# Designing a minibinder for a Bradyrhizobium DUF6527 protein

The target is a DUF6527 family protein from Bradyrhizobium. Its binding site combines strands rich in aromatic and aliphatic residues with loops bearing several charged side chains.

Target sequence: MKNWVRQLLEAIGWIPRTELVAVISEDHPDQASLSPGVLHVVGGKDYQKWAYLKCPCKCGAVIMLSLATTRRPNWEVAVDWLNRPTVRPSVWQTDGCYSHFWINEGHVKWVKDTGTRPPLKNFYA

Starting binder, 77 residues: EEYDEEELALMEEFEEYMEFFSFEDEEDVLEIAKDNPRARRMARRLLRAGDSGASLNRAAYVVMRLSGISPVRAAPQ

The binder meets the site with helices, loops and a short strand, residues 72 to 75, that pairs with target S90 and W92. All structures and binding effects here, however plausible, are computed rather than measured. Each variant edits the running best, initially the starting binder.

## V72H and A74T

What happens when the binder's strand takes two more polar side chains?

Prediction: Binding is expected to be much weaker, and neither edit is kept. Binder V72 originally sits against target I63, W75, V91, W92 and Q93, and binder A74 against target W75 and P89. The variant cannot be placed reliably, so a poor match to this largely hydrophobic patch is only an inference.

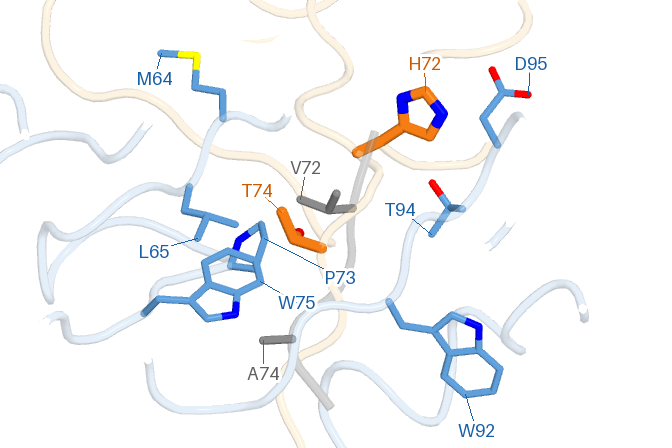
V72H and A74T, with old side chains gray, new ones orange and target residues, including W75 and W92, blue. Only one of the repeated predictions is pictured each time, with dashes for its possible hydrogen bonds; the description keeps to bonds found in a majority of the models.

## F20H and R73W

How does histidine in the first helix fare alongside tryptophan in the strand?

Prediction: Modelled binding is weaker, so the start remains the running best. Binder H20 touches target Y124 in place of L120, K121 and N122. Binder W73 packs broadly but gives up arginine's hydrogen bonds to the backbone of target P119 and K121. Either edit could be responsible.

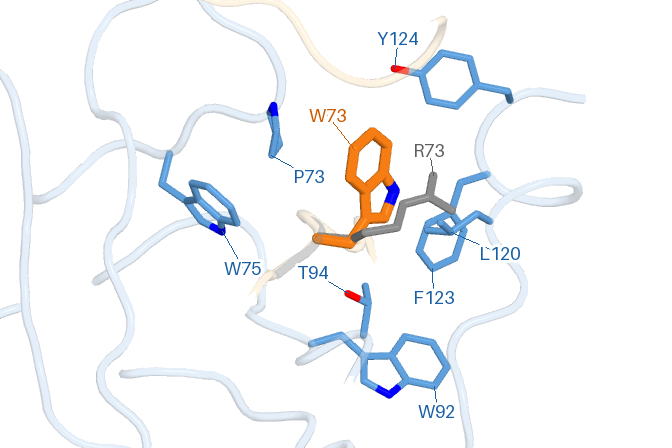
R73W among target P73, T94, L120, F123 and Y124.

## F21Q and F23Y

What if two phenylalanines in a binder loop become more polar?

Prediction: The pair weakens predicted binding and is dropped. Binder residue 21 is marginal to the interface either way, while Y23 keeps target W50 but trades target R71 for M64. Binder E19 and S22 lose their backbone bonds to target R72, and binder D28 its salt bridge to target R71, suggesting that the loop shifts.

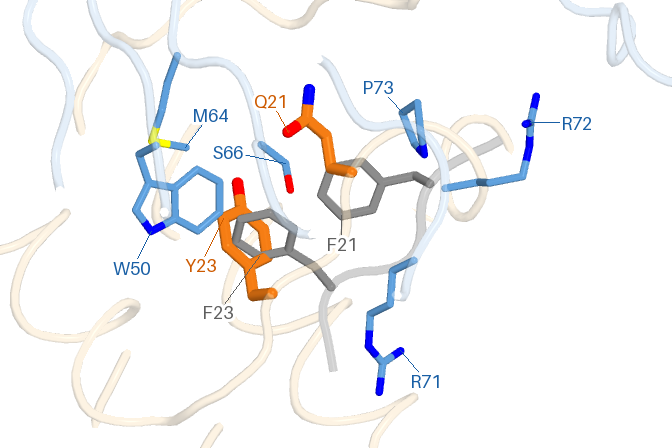
F21Q and F23Y with target W50, M64, R71 and R72.

## I32F and R65S

What comes of enlarging a side chain in the second helix and shortening one in the fourth?

Prediction: Computed binding is far weaker, and the start stays. Beforehand, binder I32 rests on target M64 and binder R65 forms a salt bridge with target D95. No dependable pose emerges afterward, leaving crowding by phenylalanine and lost charge pairing as possibilities.

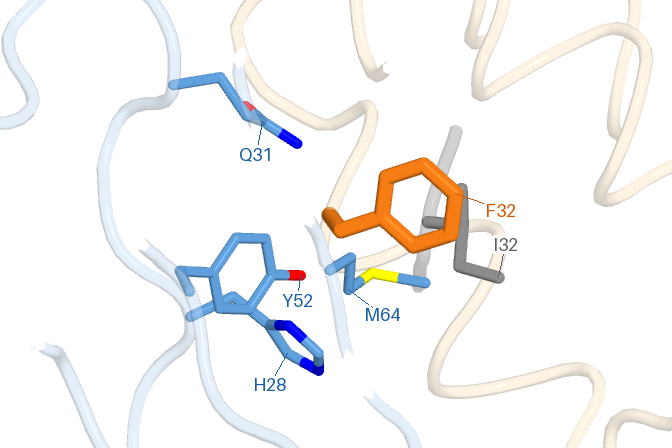
I32F near target H28, Q31, Y52 and M64.

## E16R and R65Y

How does the binder respond to reversing one helix charge and removing another?

Prediction: Its predicted binding is much weaker, so both edits are discarded. Binder E16's salt bridge with target R117 gives way to two neighboring positive charges, and binder Y65 makes no lasting contact to replace the bridge to target D95. Repulsion and lost attraction plausibly combine.

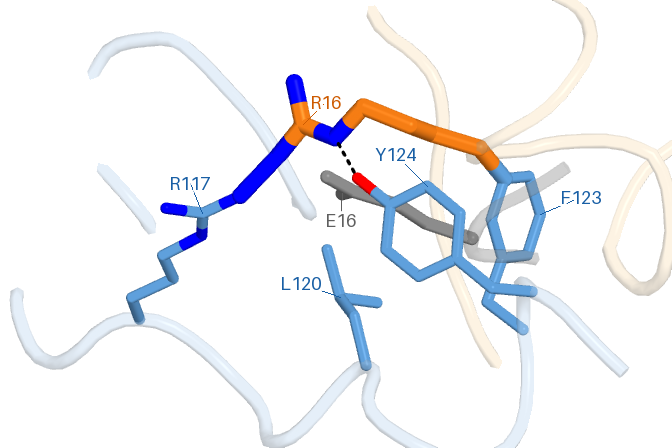
E16R beside target R117 and L120.

## E19P and F21Y

What follows from proline late in the first helix and tyrosine just beyond it?

Prediction: Weaker binding is expected, and the running best is unchanged. Binder Y21 gains packing against target P73, but binder P19 loses the backbone hydrogen bond to target R72. Proline restricts the backbone and may distort the helix end.

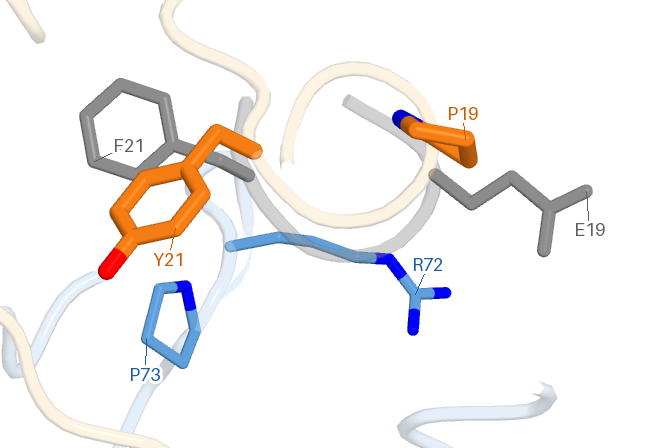
E19P and F21Y next to target R72 and P73.

## K34R and R73L

What if the second helix gains an arginine while the strand swaps one for leucine?

Prediction: Modelled binding is stronger, and both edits enter the running best. Binder R34 keeps lysine's hydrogen bond to the backbone of target H28. Binder L73 stays paired with target W92 and exchanges side-chain hydrogen bonds for added packing on target P118, L120 and Y124. Leucine seems suited to this nonpolar loop surface, though its contribution is not isolated.

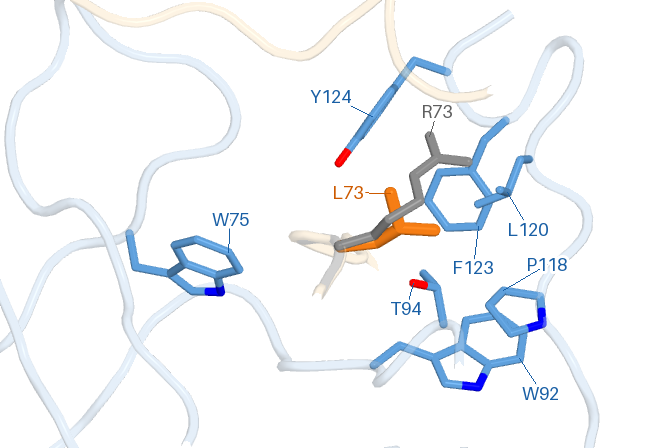
R73L amid target W92, P118, L120, F123 and Y124.

## S22D and L73V

How does an aspartate in the loop combine with a shorter strand residue?

Prediction: The combination gives weaker computed binding and is set aside. Binder V73 no longer reaches target L120 or Y124. Binder D22 touches target R71 and keeps its backbone bond to target R72, but loses serine's side-chain bond without forming a salt bridge. Both replacements may lack the necessary reach.

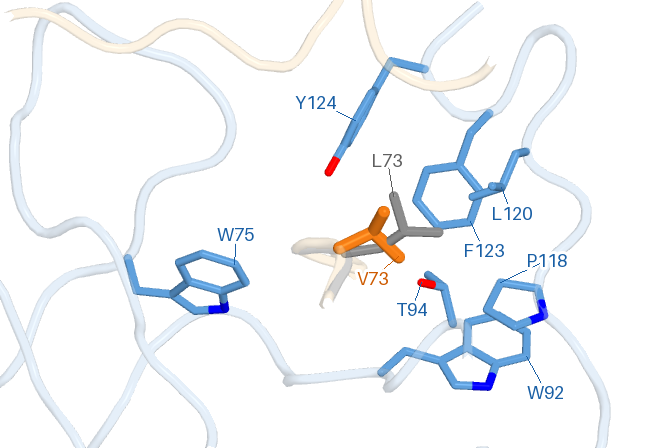
L73V with target T94, P118, L120 and F123.

## F20M and A75L

What do methionine in the first helix and leucine at the strand's end do?

Prediction: They make predicted binding much weaker, and neither carries forward. Binder M20 retains target Y124 and adds L120. Binder L75 touches target W92, H100 and F123 as alanine does, but loses its backbone-to-backbone bond with target S90. The extra bulk may pry the strand away.

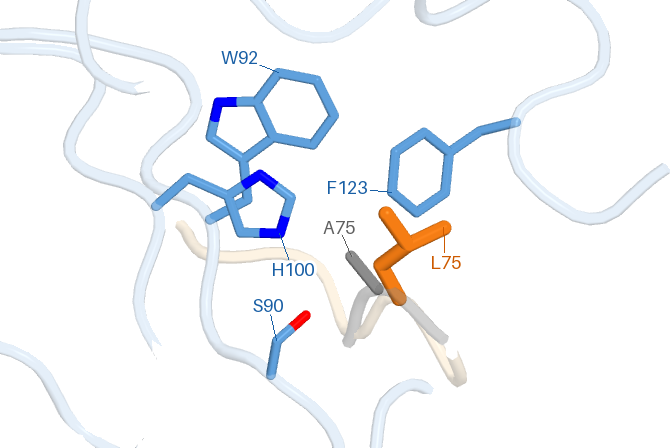
A75L beside target S90, W92, H100 and F123.

## E16V and F20S

What happens when the first helix gives up a charge and a ring?

Prediction: Far weaker binding is modelled, so the running best holds. Binder V16 still touches target L120 but cannot form the salt bridge to target R117. Binder S20 loses phenylalanine's packing on target Y124 and only grazes target R72. The helix probably grips the target's C-terminal loop less well.

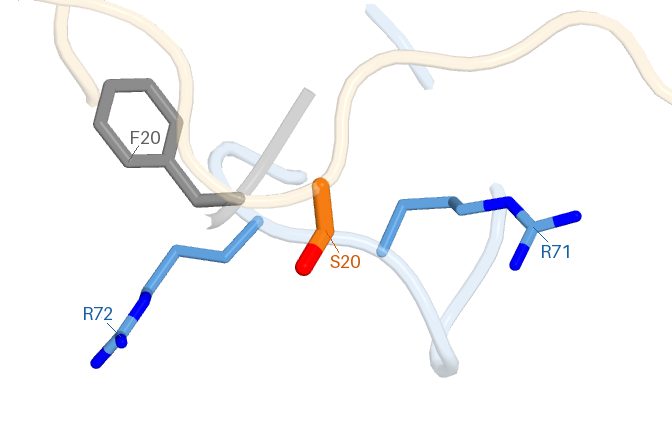
F20S near target R71 and R72, with the old binder overlaid on the new pose.

## S70G and A75L

How does leucine at 75 fare with glycine ahead of the strand?

Prediction: Expected binding is again much weaker, and the edits are dropped. Binder G70 loses backbone pairing with target V62, as binder L75 does with target S90. Between them, binder V72 slips off target I63 and W92, suggesting a segment loosened at both ends.

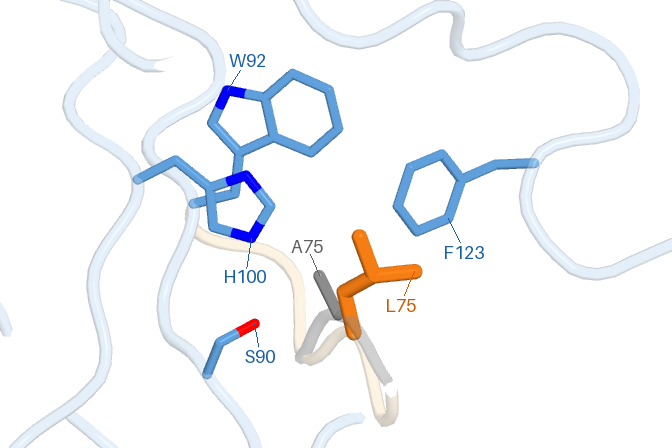
A75L with target S90, W92, H100 and F123.

## E16P and Q77W

What results from proline in the first helix and tryptophan at the C terminus?

Prediction: Computed binding is about the same, and the edits are not adopted. Binder P16 forfeits the salt bridge to target R117. Binder W77 keeps its backbone bond to target H100, adds packing on target W92, H100 and F123, and hydrogen-bonds to target S90 and D113. Gains and losses may cancel.

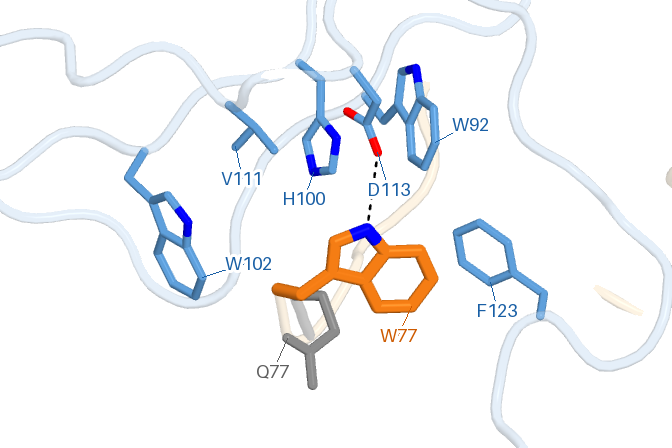
Q77W among target W92, H100, D113 and F123.

## S22E and D35E

What if two binder loop positions become glutamate?

Prediction: This variant has stronger predicted binding and becomes the running best. Binder E22 keeps the backbone bond to target R72 and adds packing and a salt bridge there. Binder E35, where aspartate has no stable contact, packs against and hydrogen-bonds to target Q31, despite lying near the negative target D30. Glutamate's length may help at either position.

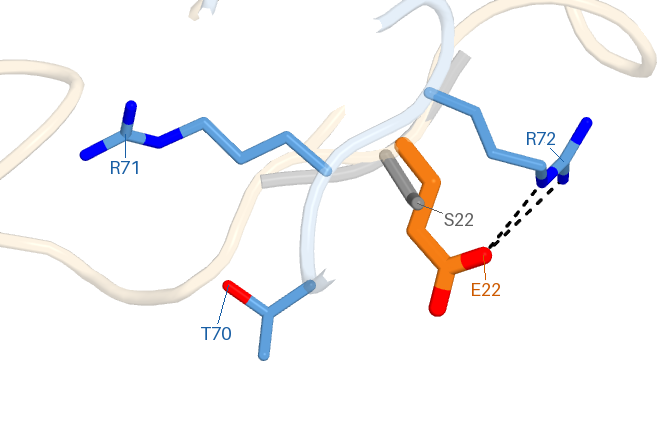
S22E alongside target T70, R71 and R72.

## E22S and L73R

What does restoring the starting residues at 22 and 73 do?

Prediction: It weakens modelled binding, so E22 and L73 stay. Binder S22 lacks the salt bridge to target R72. Binder R73 regains hydrogen bonds to the backbone of target P119 and K121, while binder F20 leaves target F123 and Y124. The recovered bonds apparently do not offset the losses.

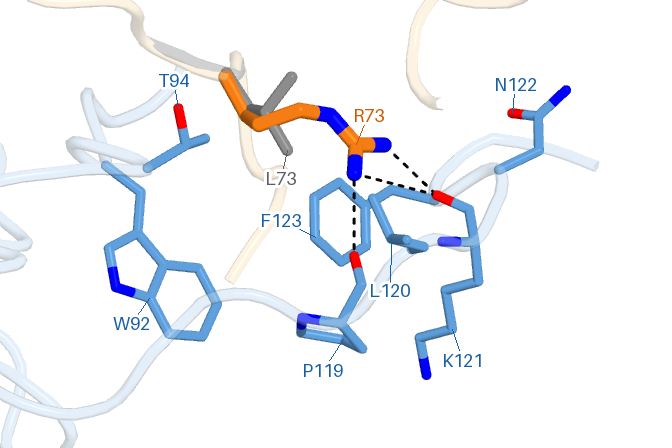
L73R with target W92, P119, K121 and F123.

## A75I and Q77R

How do isoleucine at the strand's end and a terminal arginine fare?

Prediction: Binding is computed to be much weaker, and both are rejected. Binder I75 preserves alanine's contacts, including the pairing with target S90, while binder R77 loses the backbone bond to target H100. Elsewhere, binder Y17 and R34 lose hydrogen bonds to target R117 and Y52, respectively. These changes do not clearly explain so large a drop.

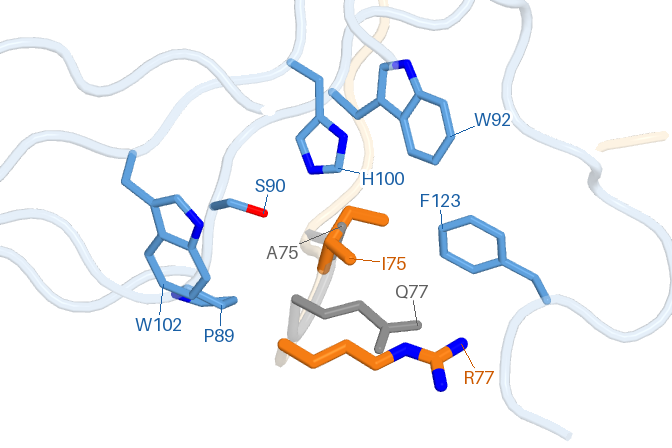
A75I and Q77R near target S90, W92, H100 and W102.

## R34K and S70R

What if lysine returns at 34 and arginine goes in ahead of the strand?

Prediction: Weaker binding is predicted, leaving the running best as it is. Binder R70 keeps serine's bonds to target V62 and Q93 and adds packing on target A61, Q93 and D95. Binder K34 merely brushes target H28, whereas arginine packs there and hydrogen-bonds to target P29 and Y52. That loss may outweigh the gain.

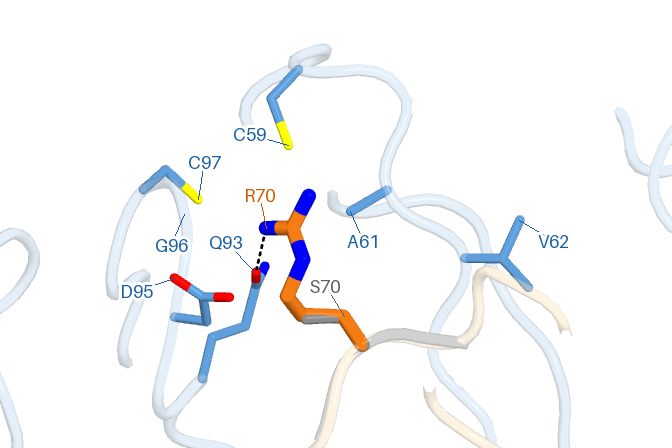
S70R beside target A61, V62, Q93 and D95.

## E16Q and S70T

What is the effect of an amide at 16 and an extra methyl group at 70?

Prediction: Expected binding is essentially unchanged, and the edits are not kept. Binder T70 stays paired with target V62 and touches target Q93 instead of hydrogen-bonding to it. Binder Q16 loses the salt bridge to target R117, which suggests that this bridge is dispensable or can be compensated for.

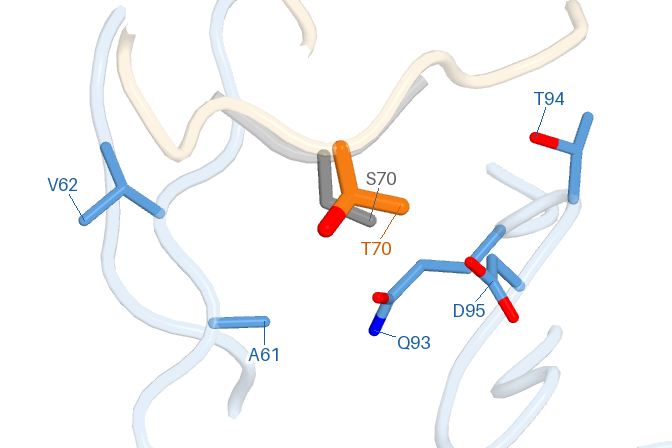
S70T with target V62, Q93 and T94.

## The final design and what this target wants

The best design overall carries S22E, K34R, D35E and R73L, and its predicted binding is much stronger than the start's, with a confidently modelled interface.

Final sequence: EEYDEEELALMEEFEEYMEFFEFEDEEDVLEIARENPRARRMARRLLRAGDSGASLNRAAYVVMRLSGISPVLAAPQ

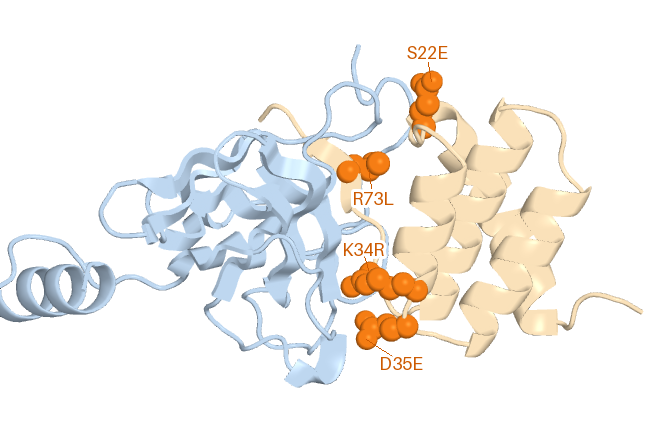
The whole final complex, with the target pale blue, the binder pale orange and side chains that differ from the start as orange spheres.

Because the edits come in pairs, preferences at single positions are inferences. The predictions favor a binder segment from 70 to 75 whose backbone pairs with target V62, T94, W92 and S90. Along it, they favor serine or threonine at 70, compact nonpolar residues at 72 and 74 against target W75, leucine at 73 against target T94 and F123, and alanine at 75. Every variant with a bulkier residue at 75 has much weaker predicted binding.

Around that segment, the predictions favor phenylalanine at binder 20 for target L120, F123 and Y124, and retaining binder F23 and I32 against target W50 and M64. Long charged side chains suit the polar surroundings: binder E22 for target R72, binder R34 for target H28, P29 and Y52, binder E35 for target Q31, and binder R65 for target D95.

Binder position 16 appears more tolerant, though a positive charge facing target R117 is best avoided. The predictions also argue against polar residues at binder 72 and 74, glycine at 70, proline at 19, and giving up the phenylalanine at 20 or the positive charge at 65.